The target is a phage tail assembly protein from Paenibacillus, possibly a single domain of it.

Target sequence: MKENETVNEDIVFTLSKPVVSGDQTITSVVLDFESLTGDDLLAIERQYNALSARTRDVAPVKETSKQFLSFVVAKAAGLQVEDLQRFSAKDFAKLTLRAQNFLLG

Starting binder sequence: SEEIERIARQALRNLLATARGLLRDAEASRRGGPRVYERQLRKARRKIARLARRLVAWYEREAAQ

This is the structural model for those sequences.
Amino acid sequence: MKENETVNEDIVFTLSKPVVSGDQTITSVVLDFESLTGDDLLAIERQYNALSARTRDVAPVKETSKQFLSFVVAKAAGLQVEDLQRFSAKDFAKLTLRAQNFLLG
Amino acid sequence: SEEIERIARQALRNLLATARGLLRDAEASRRGGPRVYERQLRKARRKIARLARRLVAWYEREAAQ
């Protein structure tokens, strides 16, 4: 038996509506926020700042920006942001809230 | 300026949406009993207050320039 005796069931998020990505169907995501490093957050911040510069859409408190939070979710779940953007609004809101709770601790 | 006002309005909308989400999440914890609920509600309130203070600090700094 090769089981990791503790399956992190509380990091598995089941979508209310499956999403097709290429020839795959996404039905759940694994949210591994605890694996994120400072390098990951710095890279996410650079990604967000580049977008903010292009759109002139500045968020003084990044932890309240759905756009910033979506980058955190995408990294933690191993998703492309483009796929995450196609999730249902309810799923997207729940996932970004989870990222927000993680960052605010 | 007009740009600072626009950013401030959007940031305030974001803060309100965040607060609503955090409070709704805390409300869902009522099923864990009154002690769990009170703890989660206090956590949500502290997070909201922290974010609000950061937004006010930013706005005051921009207004001083």

All structures and binding effects described here are computed, and none has been measured.

With methionine in place of the binder's Glu3 and isoleucine in place of Leu22, predicted binding deteriorates. Both sit in the first helix, where Glu3 forms a salt bridge with the target's Arg56 and Leu22 rests against its Leu97. Methionine has no charge to offer, and isoleucine branches closer to the backbone. Either could matter, but the variant has no reliable placement on the target.

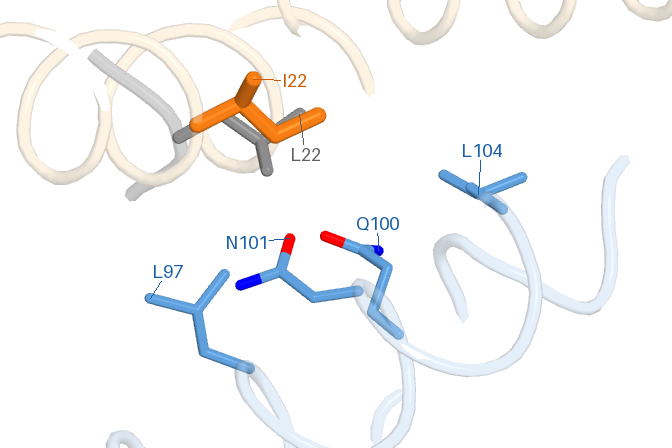
Isoleucine in place of Leu22 near the target's Leu97, Gln100, Asn101 and Leu104, with the old side chain gray, the new one orange and target residues blue. Dashes in these pictures mark polar contacts in a single prediction; a bond that most other predictions lack is treated as absent in the text.

In the presence of glutamate in place of both Asn14 and Gln40, modelled binding appears diminished. Asn14 lies against the target's Thr64, while Gln40, in the second helix, makes no lasting contact. The variant gains two negative charges and its position becomes uncertain, leaving no contacts to explain the loss.

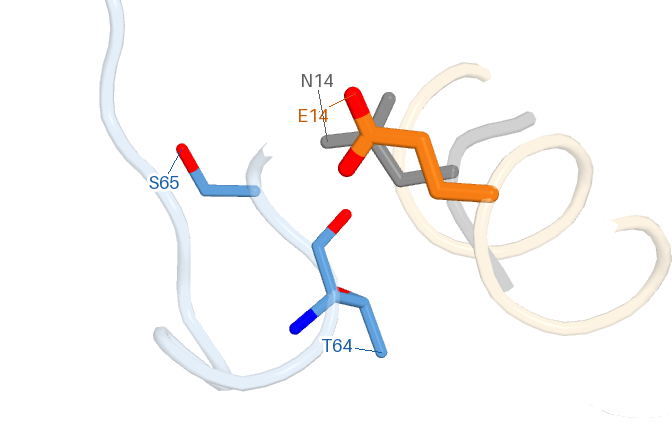
Glutamate in place of Asn14, beside the target's Thr64 and Ser65.

Glutamine in place of both Ala11 and Arg50 yields a binder predicted to be looser. Ala11 fits against the target's Pro60, where a longer, polar side chain may lack room. Arg50 donates a hydrogen bond to the backbone of the target's Leu104, which the shorter glutamine might not reach. No clear binding arrangement emerges.

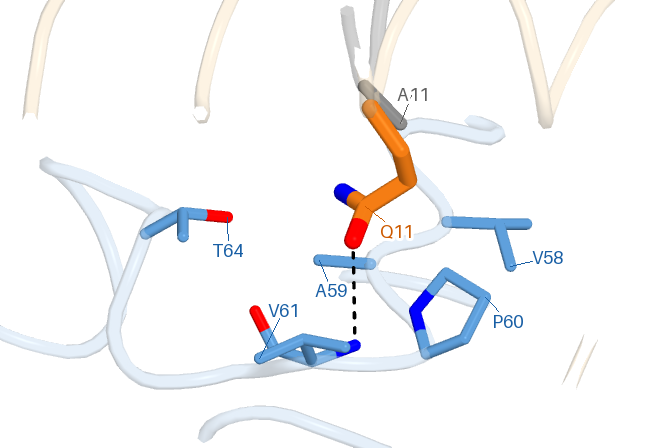
Glutamine in place of Ala11, with the target's Val58 through Val61 and Thr64.

Glutamine in place of Arg50, now paired with histidine in place of Leu51, is predicted to be strongly destabilizing for binding. Leu51 touches the target's Thr64 and Leu104, and a polar ring is probably a poor substitute in this nonpolar contact. Arg50's backbone hydrogen bond is again at risk, and the complex cannot be modelled with confidence.

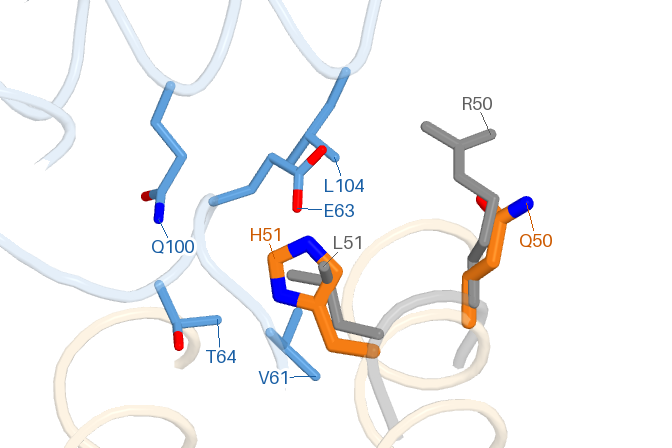
Glutamine in place of Arg50 and histidine in place of Leu51, overlaid on the earlier pose near the target's Val61, Glu63, Thr64, Gln100 and Leu104.

With proline in place of Leu15 and glutamate in place of Asp25, expected binding is severely impaired. Leu15 has no regular contact with the target, and Asp25 only grazes its Leu97 and Asn101. Proline cannot donate the backbone hydrogen bond a helix needs, so the variant's uncertain placement may reflect a distorted first helix.

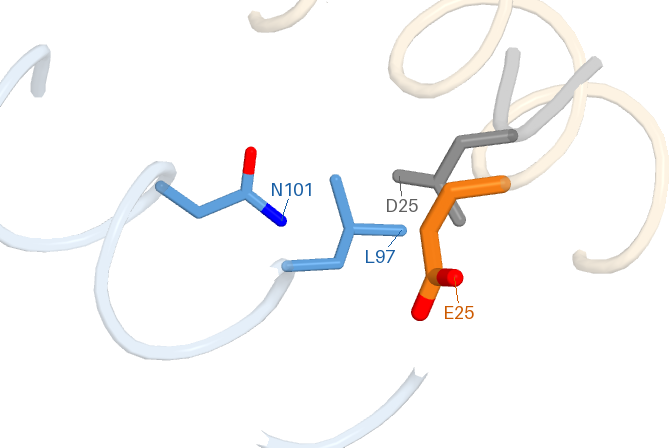
Glutamate in place of Asp25, near the target's Leu97 and Asn101.

After the introduction of valine in place of Lys47 and proline in place of the binder's Glu60, predicted binding deteriorates sharply. Lys47 hydrogen bonds to the target's Asn101 and leans on its Leu104; Glu60 has no steady partner there. Valine cannot make that bond, and proline may disrupt the second helix. No dependable pose remains to distinguish these effects.

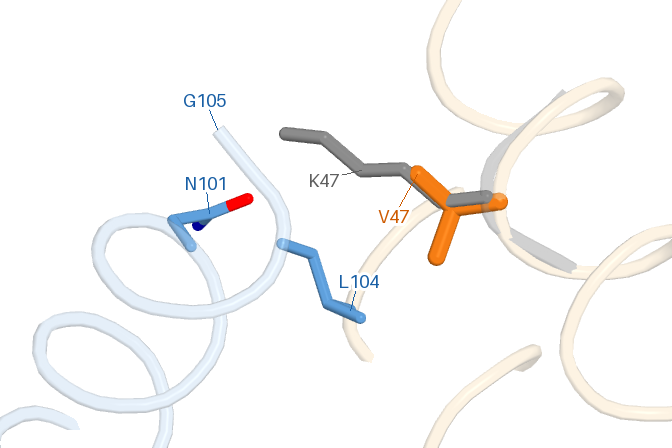
Valine in place of Lys47, overlaid on the earlier pose with the target's Asn101, Leu104 and Gly105.

In the presence of tyrosine in place of Asn14 and tryptophan in place of Gly21, computed binding appears greatly diminished. Asn14 meets the target's Thr64, and Gly21 just brushes its Leu97. Two large rings may be more than this face of the helix can accommodate, though the model is too uncertain to show a clash.

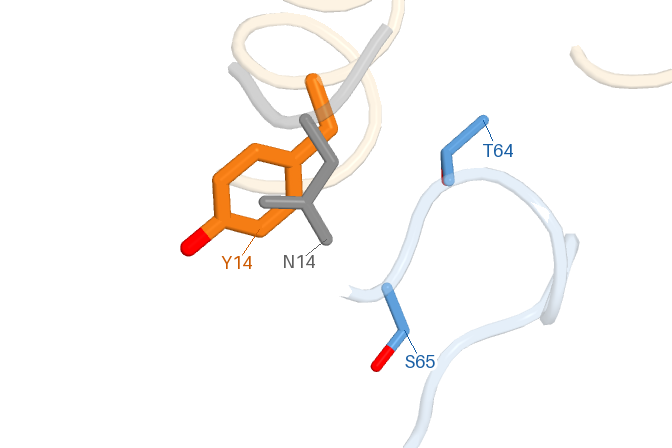
Tyrosine in place of Asn14, overlaid on the earlier pose beside the target's Thr64 and Ser65.

Valine in place of Ile7, together with asparagine in place of Thr18, yields a much looser binder by prediction. Ile7 covers the target's Val58 and Pro60, while Thr18 contacts its Thr64 and Gln100 and hydrogen bonds to the latter. Each mutation removes a methyl group that may support this fit, and the variant finds no settled position.

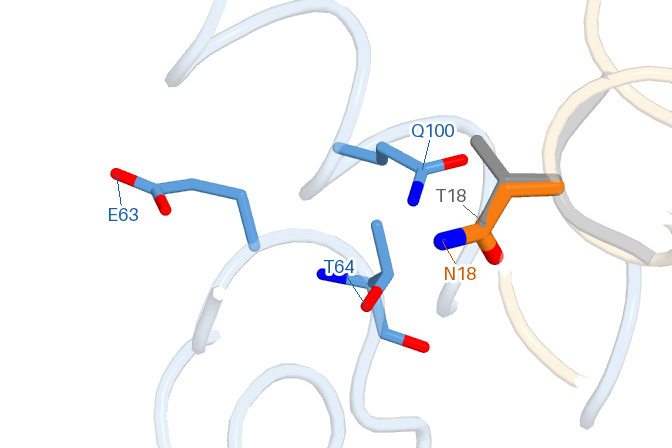
Asparagine in place of Thr18, overlaid on the earlier pose with the target's Glu63, Thr64 and Gln100.

Glutamate in place of Arg6 and alanine in place of Ile7 are predicted to destabilize binding greatly. Arg6 hydrogen bonds to the backbone of the target's Arg56, a donor role glutamate cannot fill. Alanine removes most of the side chain covering the target's Val58 and Pro60. Both may loosen the hold on this loop, and the placement is unreliable.

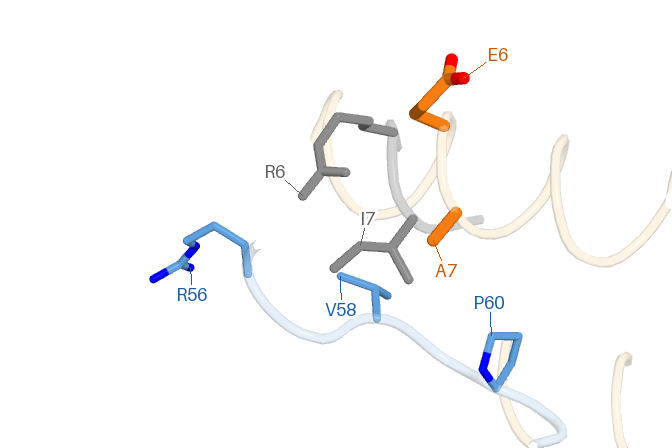
Glutamate in place of Arg6 and alanine in place of Ile7, with the target's Arg56, Val58 and Pro60.

With glutamine in place of Asp25 and threonine in place of Lys47, predicted binding is improved. Where Asp25 scarcely reached the target, Gln25 hydrogen bonds to its Asn101. Thr47 gives up lysine's bond to that same residue but stays against the target's Leu104, and Leu51 loses touch with its Thr64. The longer, neutral amide seems to take over lysine's role, although neither mutation can be credited alone. Both are carried forward in the best design so far.

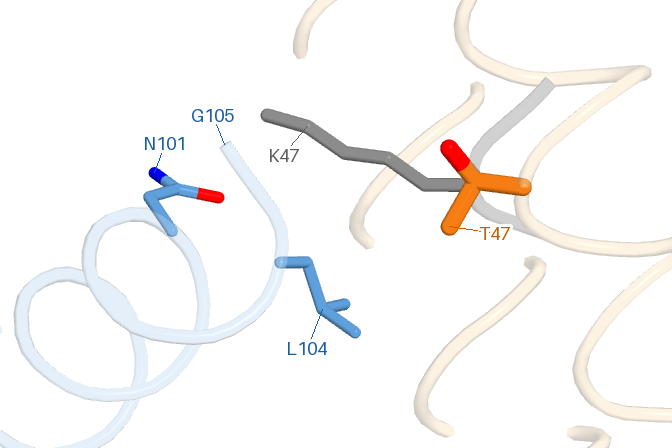
Threonine in place of Lys47, with the target's Asn101, Leu104 and Gly105.

Relative to that design, predicted binding deteriorates steeply with glutamine in place of Asn14 and phenylalanine in place of Trp58. Asn14 contacts the target's Thr64, and Trp58 lies against its Pro60. Aromatic faces pair well with proline rings, so the smaller phenylalanine may provide too little cover, but no trustworthy pose confirms this.

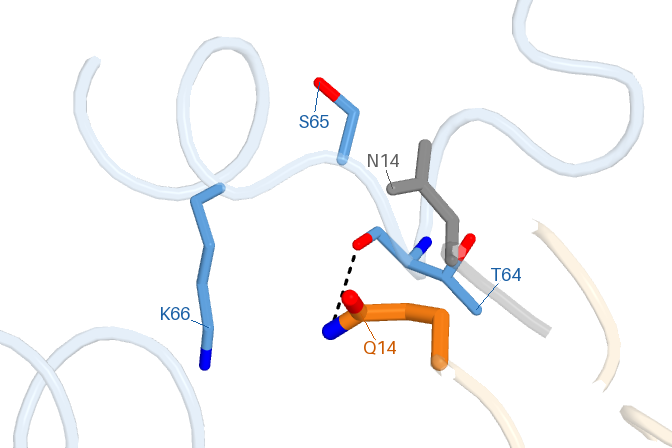
Glutamine in place of Asn14, near the target's Thr64, Ser65 and Lys66.

In the presence of aspartate in place of Ala11 and lysine in place of Arg54, modelled binding appears much diminished. Aspartate brings a charge to alanine's nonpolar contact with the target's Pro60, which is probably costly. Arg54 lies along the target's Val61 and forms a salt bridge with its Glu63; lysine keeps the charge but has less reach. The variant's orientation is unresolved.

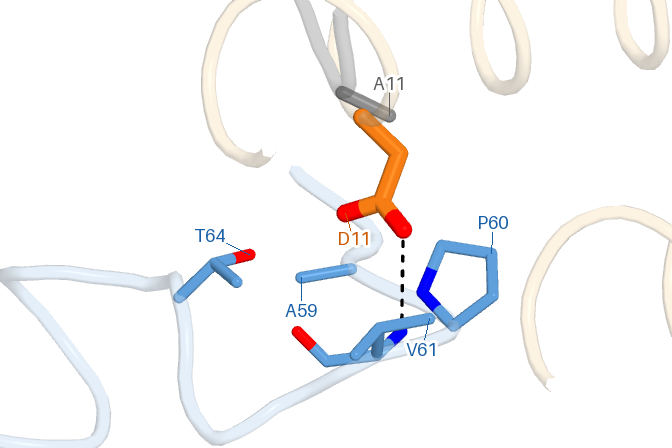
Aspartate in place of Ala11, with the target's Ala59, Pro60, Val61 and Thr64.

Alanine in place of Thr18, combined with isoleucine in place of Leu55, yields a binder expected to be far looser. Alanine lacks the hydroxyl that bonds to the target's Gln100 and offers less surface to its Thr64. Leu55 nestles against the target's Pro60 and Val61, where isoleucine's different branching may fit poorly. The new contacts cannot be established.

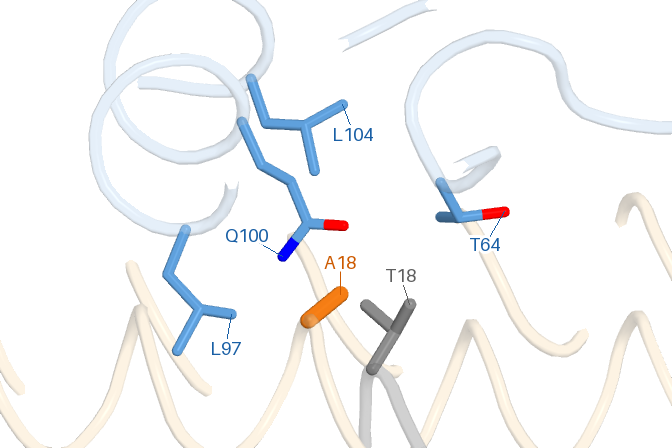
Alanine in place of Thr18, with the target's Thr64, Leu97, Gln100 and Leu104.

Tryptophan in place of Arg6 and tyrosine in place of Arg54 are computed to be highly destabilizing for binding. Two flexible, positive side chains become neutral rings, endangering the hydrogen bond to the backbone of the target's Arg56 and ruling out the salt bridge to its Glu63. Those changes may explain why no convincing complex forms in the model.

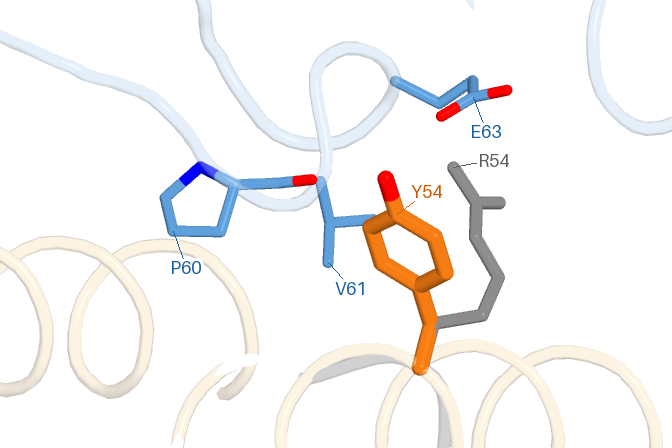
Tyrosine in place of Arg54, overlaid on the earlier pose with the target's Pro60, Val61 and Glu63.

With arginine in place of Gln10 and asparagine in place of Gly21, expected binding is improved. Neither original residue holds a steady target contact in the best design so far. Arg10 now forms a salt bridge with the target's Asp57, and Asn21 settles against its Leu97, apparently filling space that glycine left empty. Either contact could contribute, and both mutations are kept.

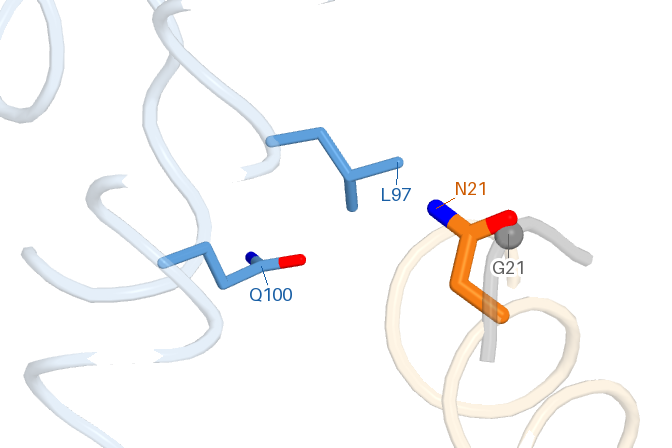
Asparagine in place of Gly21, beside the target's Leu97 and Gln100.

Predicted binding deteriorates greatly with isoleucine in place of Ala11 and serine in place of Leu51. Isoleucine adds bulk where alanine meets the target's Pro60, while serine removes the hydrophobic side chain that now spans its Val61 and Leu104. Crowding at one site and a gap at the other are plausible causes, though the binder's position is indeterminate.

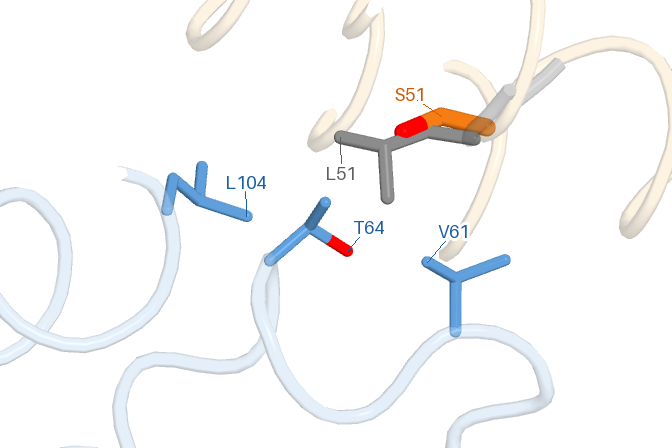
Serine in place of Leu51, overlaid on the earlier pose with the target's Val61, Thr64 and Leu104.

In the presence of glutamate in place of Asn14 and arginine in place of Leu16, computed binding appears enhanced, and both mutations are retained. Glu14 rests on the target's Thr64 as asparagine did, and position 16 has no persistent target contact before or after, so the contacts do not explain the gain. The same glutamate fared worse alongside Glu40 in the starting design, suggesting that its surroundings or its partner mutation matter.

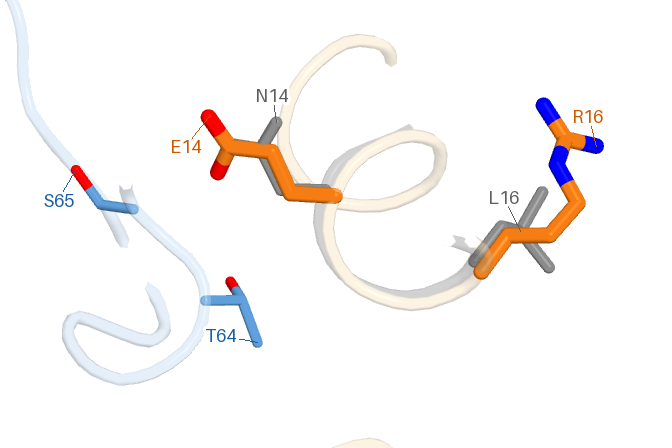
Glutamate in place of Asn14 and arginine in place of Leu16, with the target's Thr64 and Ser65.

This variant is the best overall, with a confidently modelled interface and far better predicted binding than the starting design. It carries Arg10, Glu14, Arg16, Asn21, Gln25 and Thr47.

Final binder sequence: SEEIERIARRALRELRATARNLLRQAEASRRGGPRVYERQLRKARRTIARLARRLVAWYEREAAQ

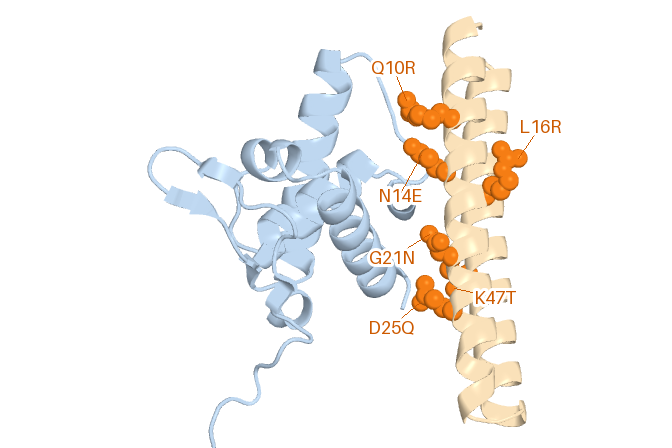
The final complex, with the target pale blue, the binder pale orange and side chains that differ from the start as orange spheres.

The predictions favor a binder that grips two regions of this target. At the loop from Asp57 to Val61, the binder surrounds the target's Pro60 with nonpolar side chains: Ile7, a small Ala11, Leu55 and a broad Trp58. Arginines flank this cluster. Arg10 pairs with the target's Asp57 and bonds to its Val58 backbone, while Arg54 lies on its Val61 and pairs with its Glu63.

Toward the target's C-terminus, the predictions favor hydrophobic contact with Leu104, supplied by the binder's Leu22, Thr47 and Leu51, and a modest side chain such as Asn21 against the target's Leu97. Hydrogen bonds run from the binder's Thr18, Gln25 and Lys43 to the target's Gln100, Asn101 and Gly105 backbone, respectively. Between the two regions, the binder's Glu14 and Thr18 cover the target's Thr64.

The predictions argue against helical prolines, larger residues at binder position 11, polar residues at 51, bulky rings at 14 and 21 together, and trimming or replacing Ile7, Thr18 or Arg54. Because every mutation comes with a partner, these preferences remain inferences from pairs.